# Editing a nanobody against a bacterial DUF488 protein

The surface covered by this nanobody lay on a bacterial DUF488 domain-containing protein. Formed mainly from helices and loops, it mixed aromatic side chains with both acidic and basic ones.

Target sequence: MLYTASFYHPDHWVGTAYRISRAHPRGQRTNWETQPFLYPSRQLLTEYRDGDVDFAGLTERYREELRTNYNWEADFQDWLNSLKPDEDYTLLCFEPEGEPCHRRVAAAWLLETLPELKLGQMR

Starting nanobody: QVQLVESGGGVVQPGRSLRLSCAASGFTFSYYNMGWYRQAPGKQRELVARIWDDGIDINYADSVKGRFTISRDNSKNTMYLQMNSLKPEDTAVYYCAASSGTALLLPDYYWGQGTQVTVSS

A model of the two together, with the target as the first chain:
Amino acid sequence: MLYTASFYHPDHWVGTAYRISRAHPRGQRTNWETQPFLYPSRQLLTEYRDGDVDFAGLTERYREELRTNYNWEADFQDWLNSLKPDEDYTLLCFEPEGEPCHRRVAAAWLLETLPELKLGQMR
Amino acid sequence: QVQLVESGGGVVQPGRSLRLSCAASGFTFSYYNMGWYRQAPGKQRELVARIWDDGIDINYADSVKGRFTISRDNSKNTMYLQMNSLKPEDTAVYYCAASSGTALLLPDYYWGQGTQVTVSS
Repeated sequence: MLYTASFYHPDHWVGTAYRISRAHPRGQRTNWETQPFLYPSRQLLTEYRDGDVDFAGLTERYREELRTNYNWEADFQDWLNSLKPDEDYTLLCFEPEGEPCHRRVAAAWLLETLPELKLGQMR
Repeated sequence: QVQLVESGGGVVQPGRSLRLSCAASGFTFSYYNMGWYRQAPGKQRELVARIWDDGIDINYADSVKGRFTISRDNSKNTMYLQMNSLKPEDTAVYYCAASSGTALLLPDYYWGQGTQVTVSS
């Protein structure tokens, strides 16, 4: 099943945890793997931070970035095909629970792209 | 004005090593994902190694994992590929690639002219 969680709530991490933010939290052990294909581009993050794009615009652009990665990068396709429906995965980033975060956009995209993968909980 | 210039190719015997360099100019190097691709005669261009703009996340093709090492030096605007234990199947033209996006194969990405690597007995 697929979950999302904050770095700061490790009691909500289920199965294999993936960091999908470009930065990682200071002073914590790295009990996660990374998936850089799920990082928003540096350009998009800069535009969002500077206020040039809102979260709705980030969502649209980020989904386009994910689609491009899926269409053009064989090792991303291989990783997606390695995900098993009977195993659990958690996508991690910084934002508190309930706050806008690309982790939920990534989770939605994965569920659309891998129809056998089931939603656990988006936090 | 963007330039990617590969160097370090050559002819070597099996089991030997080469180090490729890609010197970049005309863009902010630290913002770009960098990669090495190769194309053998009659084959499609394939990913060899990718190093992300964080300088930490790295991907290798299975055929080179454990033998090749990608690295970057942002102070020199240069990416490297250390190729150890070279095999005849590593014979190809090696290309440097750069992208500020997430994919390295799209029209908005930059490519070098290539450097030949030949591994033969």

All structures and outcomes here came from computation, with no laboratory assay behind them. Residues are numbered sequentially along each chain, without an antibody numbering scheme.

In the nanobody's second binding loop, CDR2, R50 formed salt bridges with target E73 and D75, and D53 with target R22 and R42. Binder W52 rested against target P36 and F37. CDR1 touched target R42, while CDR3 met target N69, W72 and E73. Each candidate was made from, and compared with, the best design so far, called the working design.

## Candidate 1: A103S

With A103S in place, the target was predicted to be engaged worse than by the starting design. In CDR3, A103 had rested against target E73. Serine added a hydroxyl, but the variant could not be placed reliably on the target, leaving the cause unclear.

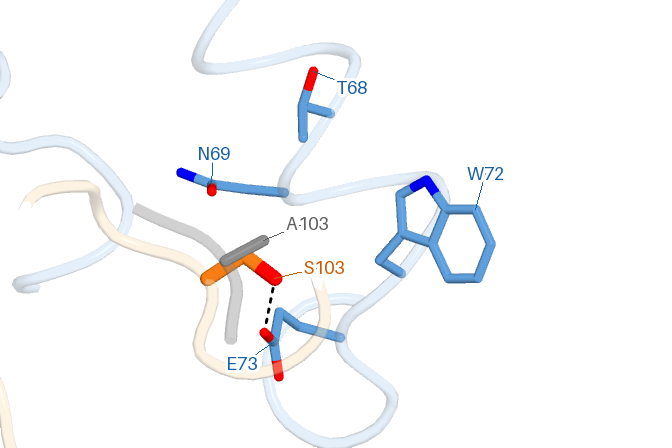
A103S is shown with the old side chain in gray, the new in orange, and target T68, N69, W72 and E73 in blue. Each close-up shows one of several predicted models, with close polar atoms joined by dashes; the text follows the consensus of the predictions, so the two can differ.

## Candidate 2: N59L

In the model, N59L made the binder less sticky toward the target. N59 of CDR2 had only grazed target D75. A hydrocarbon side chain may suit that acidic neighbor poorly, though no dependable structure emerged to support the idea.

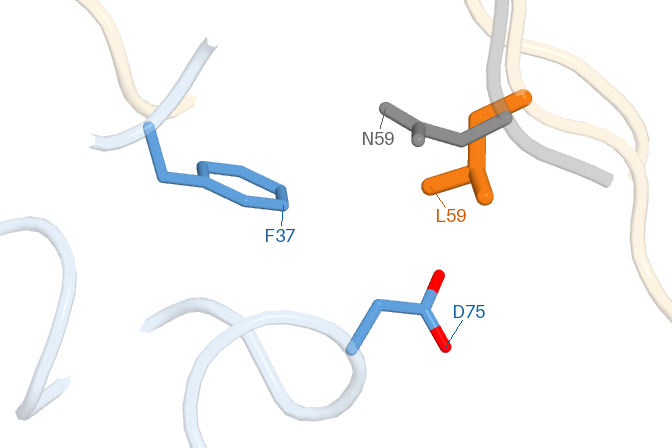
N59L is shown near target F37 and D75.

## Candidate 3: S100Q

The binder was altered by S100Q, and its predicted grip loosened. S100 in CDR3 had made no consistent target contact, and the glutamine variant's placement was uncertain, so contacts did not explain the loss.

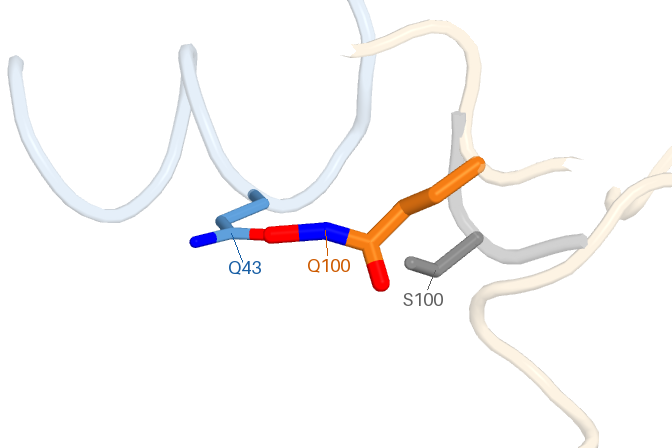
S100Q is shown with target Q43.

## Candidate 4: L105I

For predicted binding, L105I was harmful. L105 in CDR3 had brushed target W72 and E73. Isoleucine branches closer to the backbone and might have disturbed the loop, but its contacts could not be established.

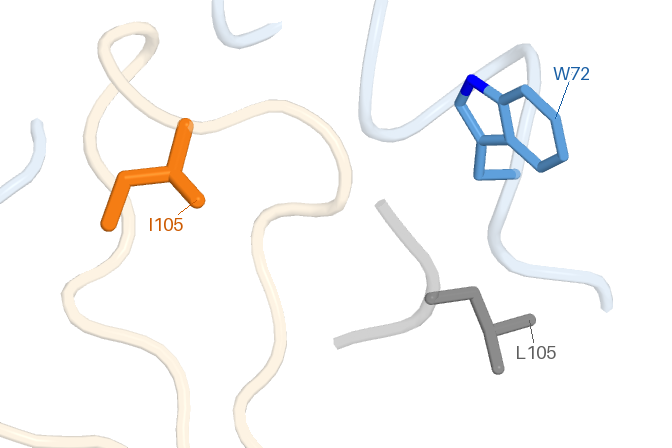
L105I is shown beside target W72, with the variant laid onto the earlier design's pose.

## Candidate 5: T102V

With T102V in place, modelled engagement of the target worsened. T102 in CDR3 had hydrogen-bonded to target N69. Valine substitutes a methyl for the hydroxyl, so losing that bond was a plausible cause, although the new complex was too uncertain to inspect.

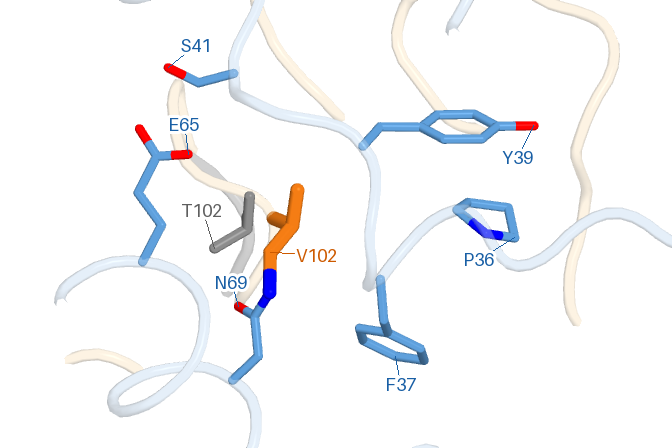
T102V is shown among target P36, F37, Y39, S41, E65 and N69.

## Candidate 6: D57W

D57W rendered the binder less sticky in the prediction. D57 in CDR2 had hydrogen-bonded to target T34 and Y39 and lain against P36 and Y39. Bulky tryptophan probably could not reproduce that polar fit, and it yielded no trustworthy arrangement.

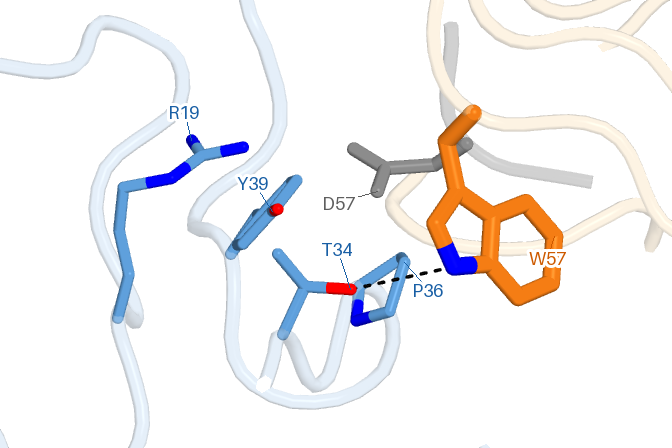
D57W is shown with target R19, T34, P36 and Y39.

## Candidate 7: D54F

The edit D54F loosened the binder's computed hold. D54 in CDR2 had made glancing contact with target Y39 and R42. Removing a negative charge near arginine may have mattered, but the variant's position remained unresolved. The starting nanobody was still the working design.

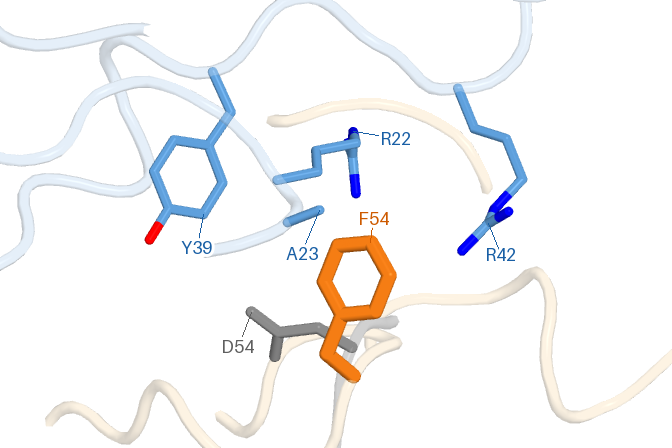
D54F is shown near target R22, A23, Y39 and R42.

## Candidate 8: A103G

For predicted binding, A103G was essentially inconsequential. Alanine's contact with target E73 gave way to faint glycine contacts with target T68 and N69, while binder T102 settled against target S41. These shifts may have offset each other, and the edit was not kept.

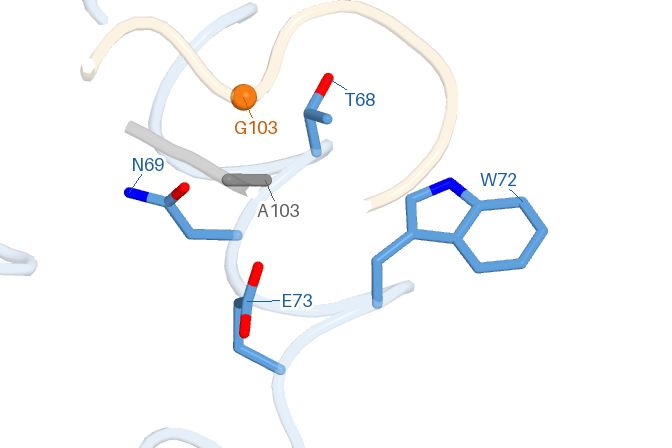
A103G is shown with target T68, N69, W72 and E73.

## Candidate 9: T102N

With T102N in place, the target was predicted to be engaged better than by the working design. The hydrogen bond to target N69 was replaced by one to the backbone of target Y39. Elsewhere, binder framework residue Y37 and the backbone of binder L105 gained hydrogen bonds to target E73, and L105 nestled against target W72.

Asparagine's amide reaches farther than threonine's hydroxyl and may have let CDR3 seat more closely. Together with the valine result, this suggested a need for a polar group here. T102N was carried forward.

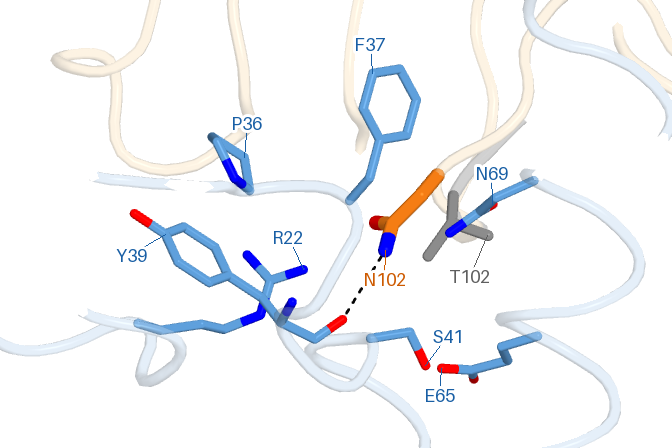
T102N is shown among target residues including P36, Y39, S41 and N69.

## Candidate 10: L106S

In the model, L106S made the binder stickier toward the target. In the working design, L106 of CDR3 had leaned on target T68 and W72, whereas serine kept only the W72 contact. A small polar residue may have been easier to accommodate, though contacts alone did not explain the gain. L106S joined the working design.

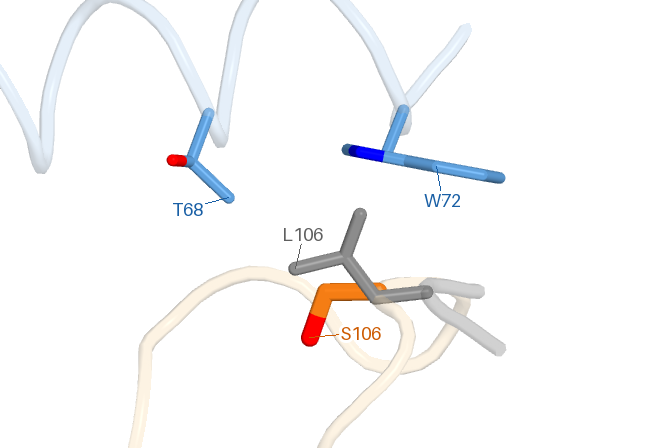
L106S is shown beside target T68 and W72.

## Candidate 11: Y31T

The binder was altered by Y31T, and its expected grip stayed about as it was. Both side chains at this CDR1 position lay against target R42, suggesting that the contact did not require an aromatic ring. Y31 was retained.

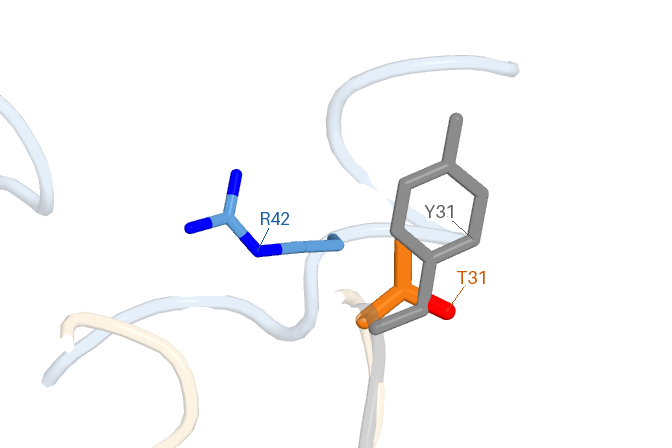
Y31T is shown beside target R42.

## Candidate 12: S106Y

For computed binding, S106Y was harmful. Serine had touched target W72, but tyrosine found no lasting target contact. With leucine also ranking below serine, the position appeared to prefer a small side chain, and S106 stayed.

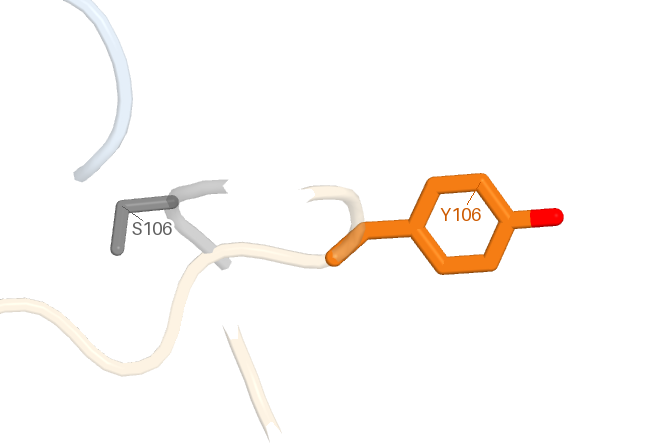
S106Y is shown with the old binder laid onto the new pose and no target residue close enough to draw.

## Candidate 13: Y109G

With Y109G in place, predicted engagement of the target was far better. Neither residue at this CDR3 position made persistent contact with the target, so the contacts offered no explanation. Removing the ring or freeing the backbone might have helped the loop adopt its binding shape. Y109G was carried forward.

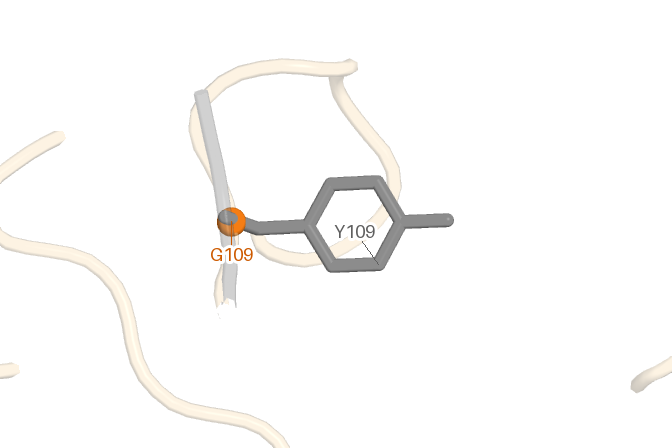
Y109G is shown with no target residue close enough to draw.

## Candidate 14: D57Y

D57Y rendered the binder far less sticky in the model. Aspartate's hydrogen bonds to target T34 and Y39 disappeared. Tyrosine instead hydrogen-bonded to target R19 and pressed against T34, P36 and Y39, while binder N102 gained contact with target F37. The new contacts apparently could not compensate for the lost carboxylate, and the edit was dropped.

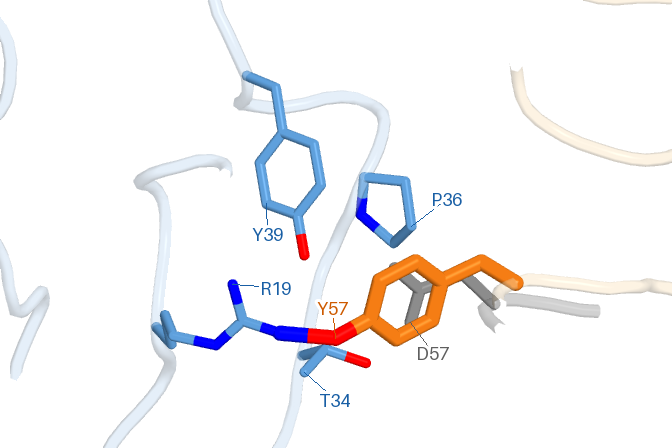
D57Y is shown with target R19, T34, P36 and Y39.

## Candidate 15: Y31T

Applied to the updated working design, Y31T left the predicted grip about the same. Threonine again preserved tyrosine's contact with target R42, and the edit was not adopted.

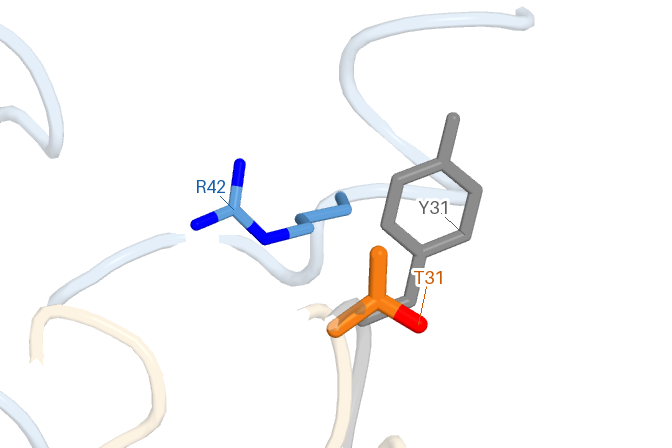
Y31T is shown with target R42.

## Candidate 16: D57L

For predicted binding, D57L was very harmful. Leucine lay against target P36 and Y39 but could not make aspartate's hydrogen bonds to target T34 and Y39. Binder N102 gained contact with target F37, but binder R50 lost its own, and binder Y37 lost its hydrogen bond to target E73. Since leucine is smaller than the aromatic replacements, missing polar chemistry seemed a likelier shared cause than bulk alone.

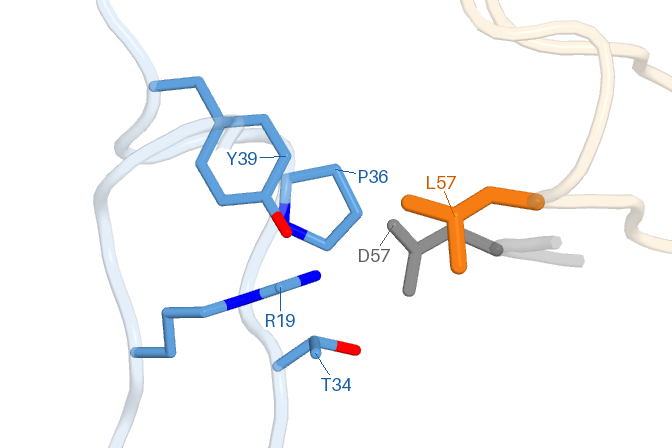
D57L is shown near target R19, T34, P36 and Y39.

## What the target wants from a binder

The best design was candidate 13, which carried T102N, L106S and Y109G and was predicted to bind far better than the start.

Final nanobody: QVQLVESGGGVVQPGRSLRLSCAASGFTFSYYNMGWYRQAPGKQRELVARIWDDGIDINYADSVKGRFTISRDNSKNTMYLQMNSLKPEDTAVYYCAASSGNALLSPDGYWGQGTQVTVSS

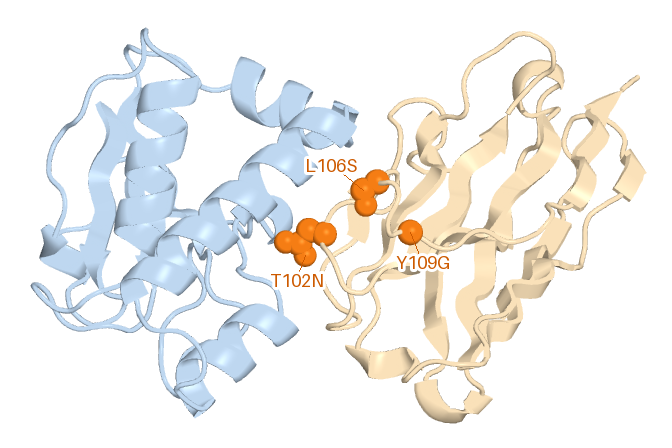
The final complex is shown with the target in pale blue, the binder in pale orange, and side chains differing from the start as orange spheres.

The predictions favored a CDR2 that matched the target's chemistry. Binder R50 paired with target E73 and D75, binder D53 with target R22 and R42, and aromatic W52 covered target P36 and F37, although these positions were never varied. The clearest preference was for aspartate at binder position 57, hydrogen-bonded to target T34 and Y39.

In CDR3, they favored asparagine at 102, which in the final complex bonded to the backbone of target P36 and Y39, along with alanine or glycine at 103, leucine at 105, serine at 106 and glycine at 109. Target E73 took hydrogen bonds from binder Y37 and the backbone of L104 and L105, while target W72 supported binder L105, S106 and P107. In CDR1, position 31 accepted tyrosine or threonine.

The predictions argued against hydrophobic replacements for binder D54, N59, residue 102 and especially D57, and against bulk at 106. Even the modest edits A103S, S100Q and L105I were disfavored in the starting design, so chemical similarity alone was a poor guide within CDR3.